The target was D-alanine--poly(phosphoribitol) ligase subunit 2 from Fournierella.

Target sequence: MNEAQFEQKVRCLLAEACGSSAALNEGADLLETGLLDSLALITLLAGLEDMGVEIQPTQVERDAFRTADSIAELCKTFARQAGVVV

Starting minibinder sequence: NRIIDRYIRIFHNAFYIAIQYKSEKEGRKFSDSEIEEILKSEFEKKKPKLAKALGVTEDMLEYIYKSAKEFVIEKMQ

Computed backbone of the complex, before any changes:
């Protein structure tokens, strides 16, 4: 799949995991607001692995999960490395 | 079982992120007992929802939770 299709899937997954499209708002702090709680994180990580992307959180800066944009960039980096995107 | 092991890994990764965020926000490391309390409080609130979402029994979810919790505590040392 191309990067644009992949990013769209990641953003859809994130909104679903958080239970709100507010998770996609520019600059929304998902950790501070509590939108990305432990359940949402489990759902997000499971959905990413279903798409062939396995995130190793010990290899990632702690702020990488703070916003939709940072999550999208993180996921695209891992997707390129995994050969999920062209 | 591969599905159980997959969820154990996913759970401990999610718990790691959540605890690291709280630790950074409060500017301190948590003791093992504090980590247990944080994770147990969140897990008990969400257990029925998680079991339904993952398509597993609550007993199986309890096993997954306990395994993931032990890994996070060991890693947060």
């Amino acid at each position: 799949m191309n990067e644009a299709q992949f990013e769209q899937k990641v953003r859809c997954l994130l909104a679903e995991a958080c239970g709100s499209s507010a998770a996609l708002n520019e600059g929304a702090d998902l950790l501070e607001t509590g939108l990305l709680d432990s359940l949402a994180l489990i759902t997000l990580l499971a959905g990413l692995e279903d798409m062939g992307v396995e995130i190793q959180p010990t290899q990632v800066e702690r702020d990488a999960f703070r916003t939709a944009d940072s999550i999208a960039e993180l996921c695209k980096t891992f997707a390129r490395q995994a050969g999920v995107v062209v | 079982n591969r599905i159980i092991d997959r969820y154990i890994r996913i759970f401990h990764n999610a718990f790691y992120i959540a605890i690291q965020y709280k630790s950074e926000k409060e500017g301190r490391k948590f003791s093992d007992s504090e980590i247990e309390e944080i994770l147990k409080s969140e897990f008990e609130k969400k257990k029925p929802k998680l079991a339904k979402a993952l398509g597993v029994t609550e007993d199986m979810l309890e096993y997954i939770y306990k395994s993931a919790k032990e890994f996070v505590i060991e890693k947060m040392q």

All structures and effects described here were predicted, and none was measured.

The first design, A14L+E24R, showed a large decrease in predicted affinity from the starting baseline. In the binder's first helix, Ala14 had rested against target Leu41 and Ile42, and Glu24 had formed a salt bridge with target Arg62. The variant could not be placed reliably, so repulsion between the two arginines remained only a possible cause.

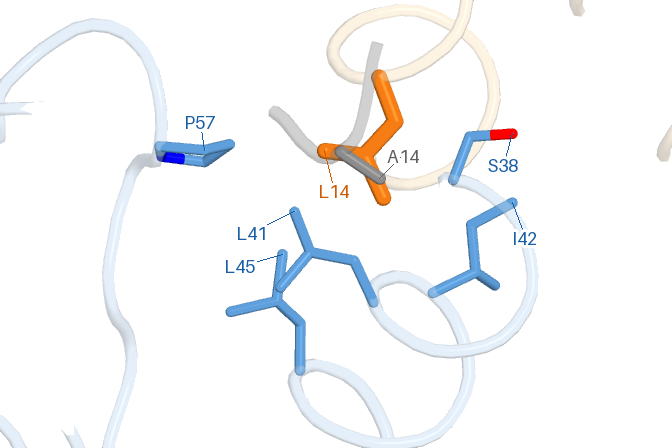
A14L near target Leu41 and Ile42, with the old side chain in gray, the new one in orange and target residues in blue. Only one of the repeated predictions is pictured each time, with dashes for its possible hydrogen bonds; only those that persist from model to model count as bonds in the text.

With R6H+R9D+Y16N+K46V, predicted affinity also decreased sharply. The binder's Arg6, Arg9 and Lys46 had together formed salt bridges with target Glu49, Asp50, Glu54 and Asp37, while its Tyr16 had covered target Pro57 and Thr58. No dependable complex emerged, plausibly because so much complementary charge had been removed or reversed.

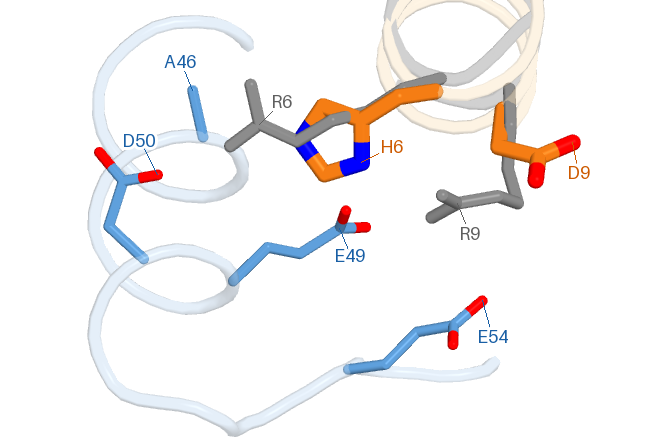
R6H+R9D beside target Glu49, Asp50 and Glu54.

R6E+A14K greatly decreased predicted affinity and left the binding geometry uncertain. Judging from the old contacts, binder Glu6 would have faced the target's acidic Glu49 and Asp50, and binder Lys14 would have brought a charge against its nonpolar Leu41 and Ile42.

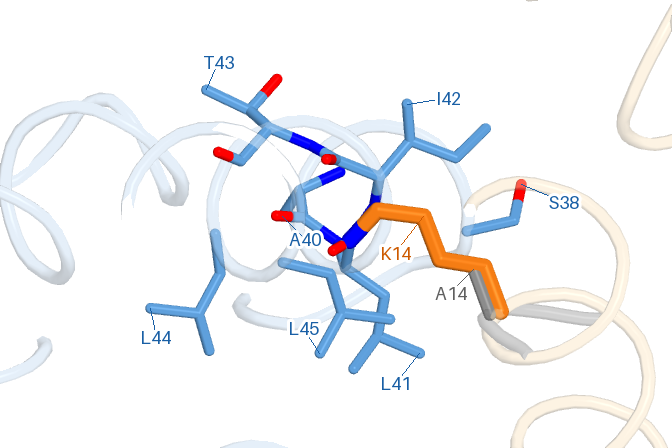
A14K laid onto the earlier design's pose, near target Leu41 and Ile42.

A steep decrease in predicted affinity followed R6H+I17R+Q20E+E42D. The new contacts could not be established. Likely costs included the loss of binder Arg6 and the replacement of binder Ile17, which had sat among target Leu41, Pro57 and Phe65, with a charged residue.

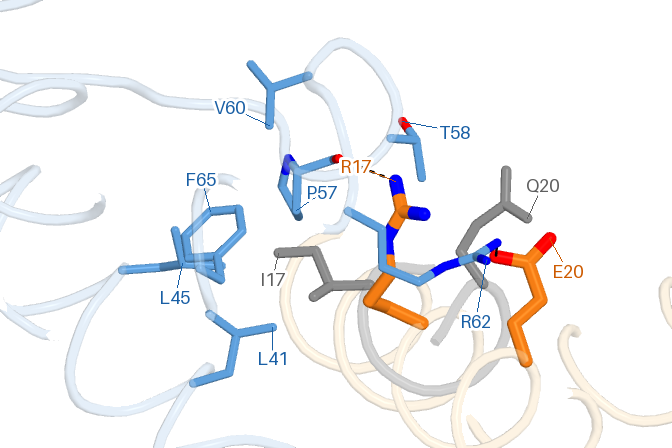
I17R+Q20E with target Leu41, Pro57, Arg62 and Phe65.

For F11L+E42R, predicted affinity decreased markedly. Binder Leu11 still met target Ile42, as the phenylalanine had. On the binder's second helix, however, position 42 lost its hydrogen bond to target Ser38, and Lys46 no longer lay against target Leu39. A new salt bridge from binder Glu24 to target Arg66 evidently did not compensate.

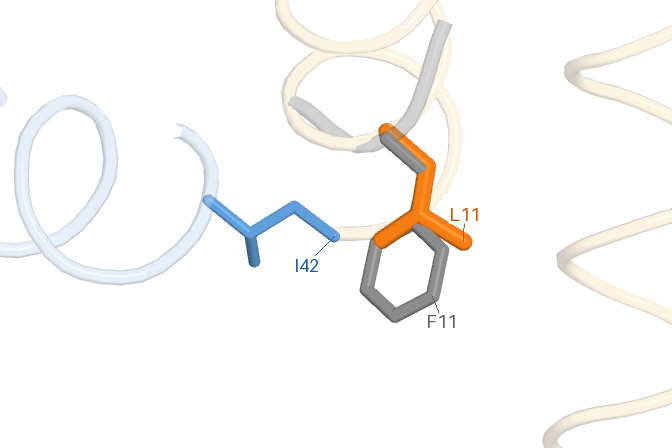
F11L against target Ile42.

A14W+I17Y brought another large decrease in predicted affinity. Both binder positions had touched target Leu41, and enlarging them together may have crowded that surface, although no trustworthy structure was available to show it.

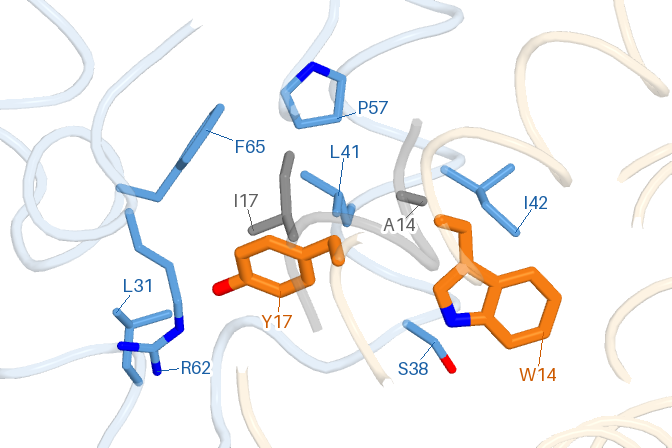
A14W+I17Y among target Leu41, Ile42, Pro57 and Phe65.

Q20D+L54V increased predicted affinity and became the baseline. Binder Gln20 had simply leaned on target Arg62, whereas Asp20 kept that contact and added a salt bridge, a plausible source of the gain. The binder's Tyr7 and Tyr21 also reached target Ala46 and Arg66, respectively. Binder position 54 had no lasting target contact before or after, but an indirect contribution could not be excluded.

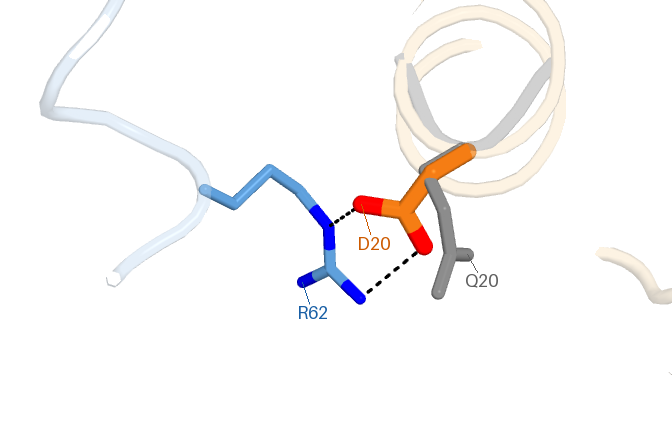
Q20D beside target Arg62.

Against this baseline, A14N+L50N strongly decreased predicted affinity. Binder Ala14 and Leu50 had together covered target Leu39, Leu41 and Ile42. Polar amides are costly to bury without hydrogen-bond partners, which may explain why no credible complex was obtained.

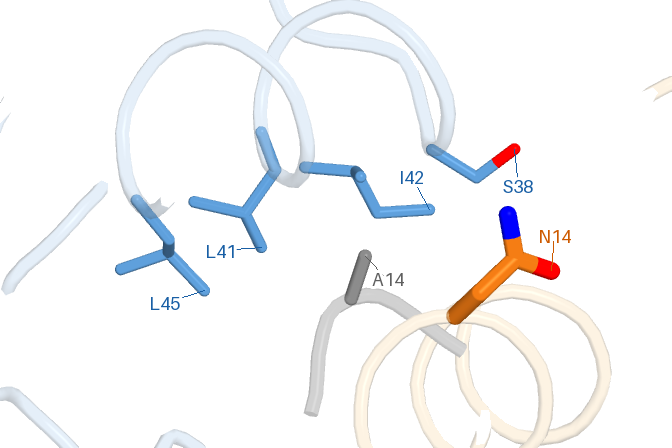
A14N near target Leu41 and Ile42.

The design Y7F+A14F+D20Q+E42Y decreased predicted affinity by a wide margin. Binder Gln20 and Tyr42 gave up the salt bridge to target Arg62 and the hydrogen bond to target Ser38, respectively. Binder position 7 shifted from target Ala46 to Ile42, while binder Phe14 met target Ser38 and Leu41 but left Ile42. The lost polar contacts probably mattered, though no swap was tested alone.

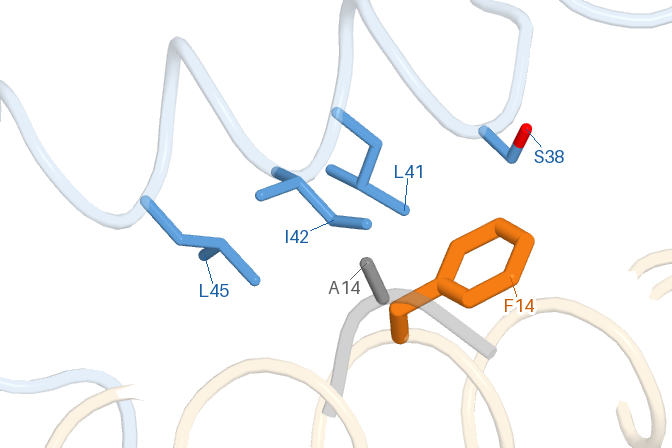
A14F with target Ser38, Leu41 and Ile42.

A18I+K46N produced a large increase in predicted affinity, and both swaps were carried forward. Binder Ala18 had only grazed target Leu41, whereas the larger isoleucine settled against both Leu41 and Ser38. Binder Asn46 exchanged the lysine's salt bridge to target Asp37 for hydrogen bonds to Asp37 and Ser38, while staying against Leu39. Fuller packing and these bonds could each have helped, despite binder Glu42 now lying near the like-charged target Asp37.

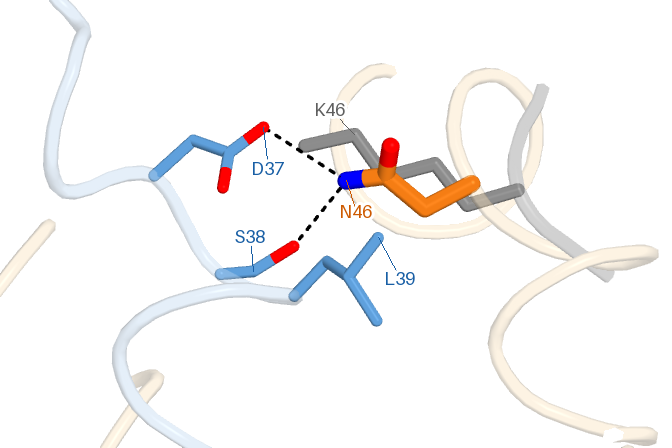
K46N with target Asp37, Ser38 and Leu39.

After R6K+F15N, predicted affinity decreased. Binder Lys6 retained the salt bridge to target Asp50 but lost both the bridge to Glu49 and the hydrogen bond to the Ala46 backbone, suggesting that arginine's broad guanidinium group offered more than charge. Binder Asn15 also lacked the phenylalanine's contact with target Ser38.

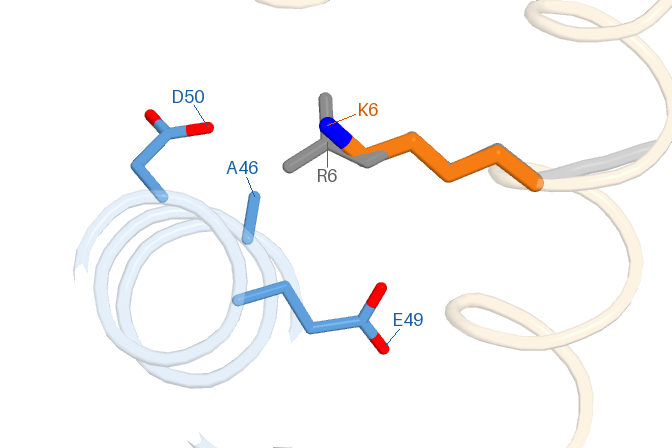
R6K facing target Ala46, Glu49 and Asp50.

I17V+N46H left predicted affinity essentially unchanged and was not retained. Binder Val17 preserved the contacts with target Leu41, Pro57 and Phe65 and added Leu31. Binder His46 still hydrogen-bonded to target Asp37, though not to Ser38, and the bridge from binder Glu24 to target Arg62 disappeared. Gains and losses may have cancelled.

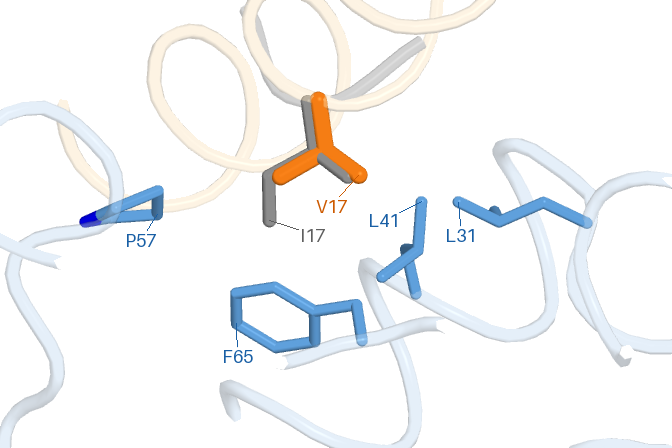
I17V among target Leu31, Leu41, Pro57 and Phe65.

F11S+E42K led to a decrease in predicted affinity. The binder's small Ser11 scarcely reached target Ile42, which the phenylalanine had covered. Binder Lys42 gained a salt bridge to target Asp37, but neither it nor binder Asn46 now hydrogen-bonded to target Ser38, and Asn46 also lost its bond to target Asp37. Better charge pairing apparently could not offset these losses.

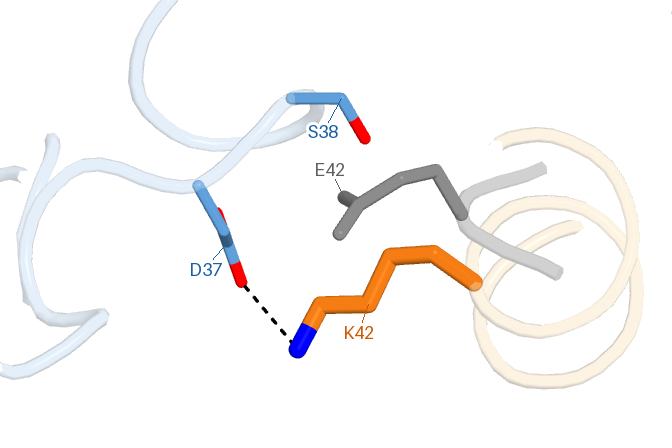
E42K beside target Asp37 and Ser38.

With N1S+I17V+K45R+A53F, predicted affinity increased, making this design the baseline. Binder Ala53 had made no persistent contact, but Phe53 spread across target Ile42, Thr43 and Ala46. Binder Arg45 formed a salt bridge with target Asp37, which the lysine had hardly reached, although binder Asn46 lost its hydrogen bond there. Binder Val17 again added target Leu31, and position 1 stayed uninvolved. The new ring and salt bridge were the likeliest contributors, but their effects were not separated.

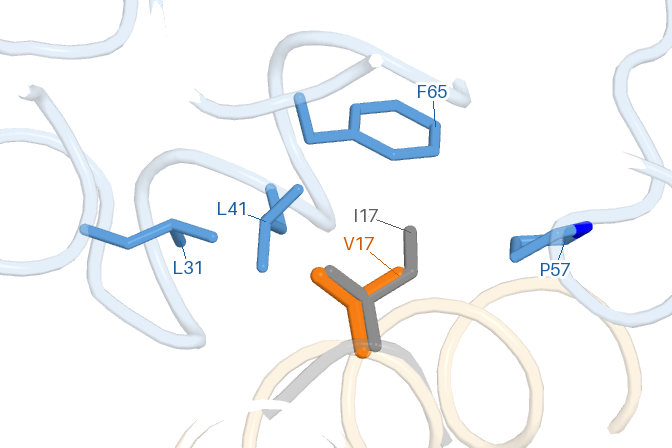
I17V surrounded by target Leu31, Leu41, Pro57 and Phe65.

Y16M+K25W+E42H+F53R decreased predicted affinity sharply. Binder Met16 kept target Pro57 but lost Thr58, and binder Arg53 held only target Thr43. The binder's Trp25 and His42 still touched target Glu32 and Ser38, respectively, but without the former salt bridge and hydrogen bonds. Nonpolar coverage and polar pairing thus seemed to suffer together.

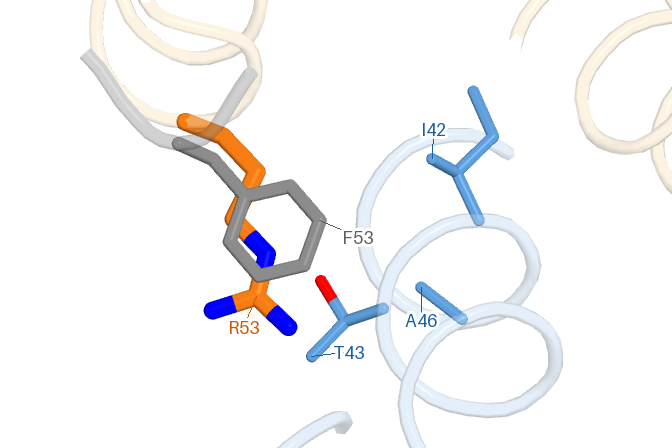
F53R near target Ile42, Thr43 and Ala46.

For A14W+K25H, predicted affinity held about steady, and the baseline stood. Binder Trp14 maintained contact with target Leu41 and Ile42 and hydrogen-bonded to Ser38, while binder His25 replaced the salt bridge to target Glu32 with a hydrogen bond. Position 14 could therefore accommodate a large ring in this setting, so size alone was unlikely to explain the earlier decreases.

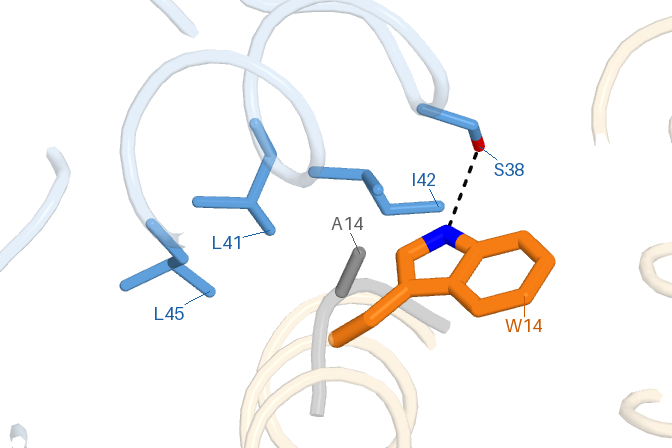
A14W against target Ser38, Leu41 and Ile42.

E24L+K25R made no appreciable difference to predicted affinity and was not carried forward. Binder Leu24 stayed against target Arg62 without a salt bridge, and binder Arg25 only brushed target Glu32. New hydrogen bonds, from binder Asp20 to target Arg62 and from binder Asn46 to target Asp37, may have compensated.

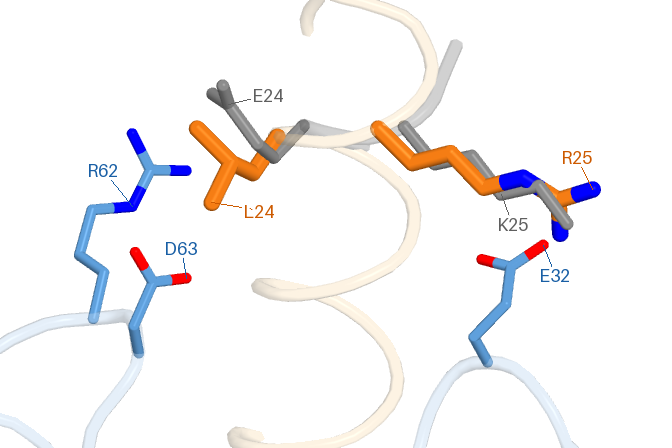
E24L+K25R with target Glu32, Arg62 and Asp63.

The best design overall combined N1S+I17V+A18I+Q20D+K45R+K46N+A53F+L54V and showed a large increase in predicted affinity over the start.

Final sequence: SRIIDRYIRIFHNAFYVIIDYKSEKEGRKFSDSEIEEILKSEFERNKPKLAKFVGVTEDMLEYIYKSAKEFVIEKMQ

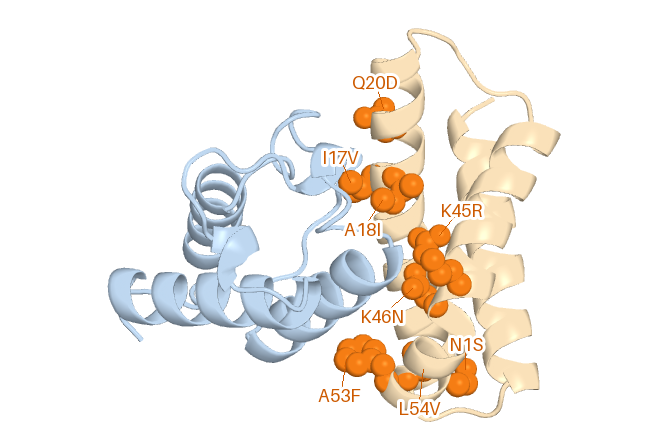
The final complex, with the target in pale blue, the binder in pale orange and side chains that differ from the start as orange spheres.

Taken together, the predictions favored broad nonpolar coverage of target Leu39, Leu41, Ile42, Ala46, Pro57 and Phe65. The binder's first helix supplied this through Ile10, Phe11, Ala14, Tyr16, isoleucine or valine at 17, and Ile18, and its second helix chiefly through Leu50 and Phe53. Around this patch, the predictions favored matched polar groups: binder Arg6 and Arg9 facing target Glu49, Asp50 and Glu54, binder Asp20 facing target Arg62, binder Arg45 facing target Asp37, and binder Glu42 and Asn46 hydrogen-bonding to target Ser38. Salt bridges from binder positions 24 and 25 appeared more dispensable.

The predictions disfavored designs that put charged or small polar residues at binder positions 11, 14, 15, 17, 50 or 53, or that replaced binder Arg6 or Glu42. Because every design combined swaps, these preferences remained inferences about each position.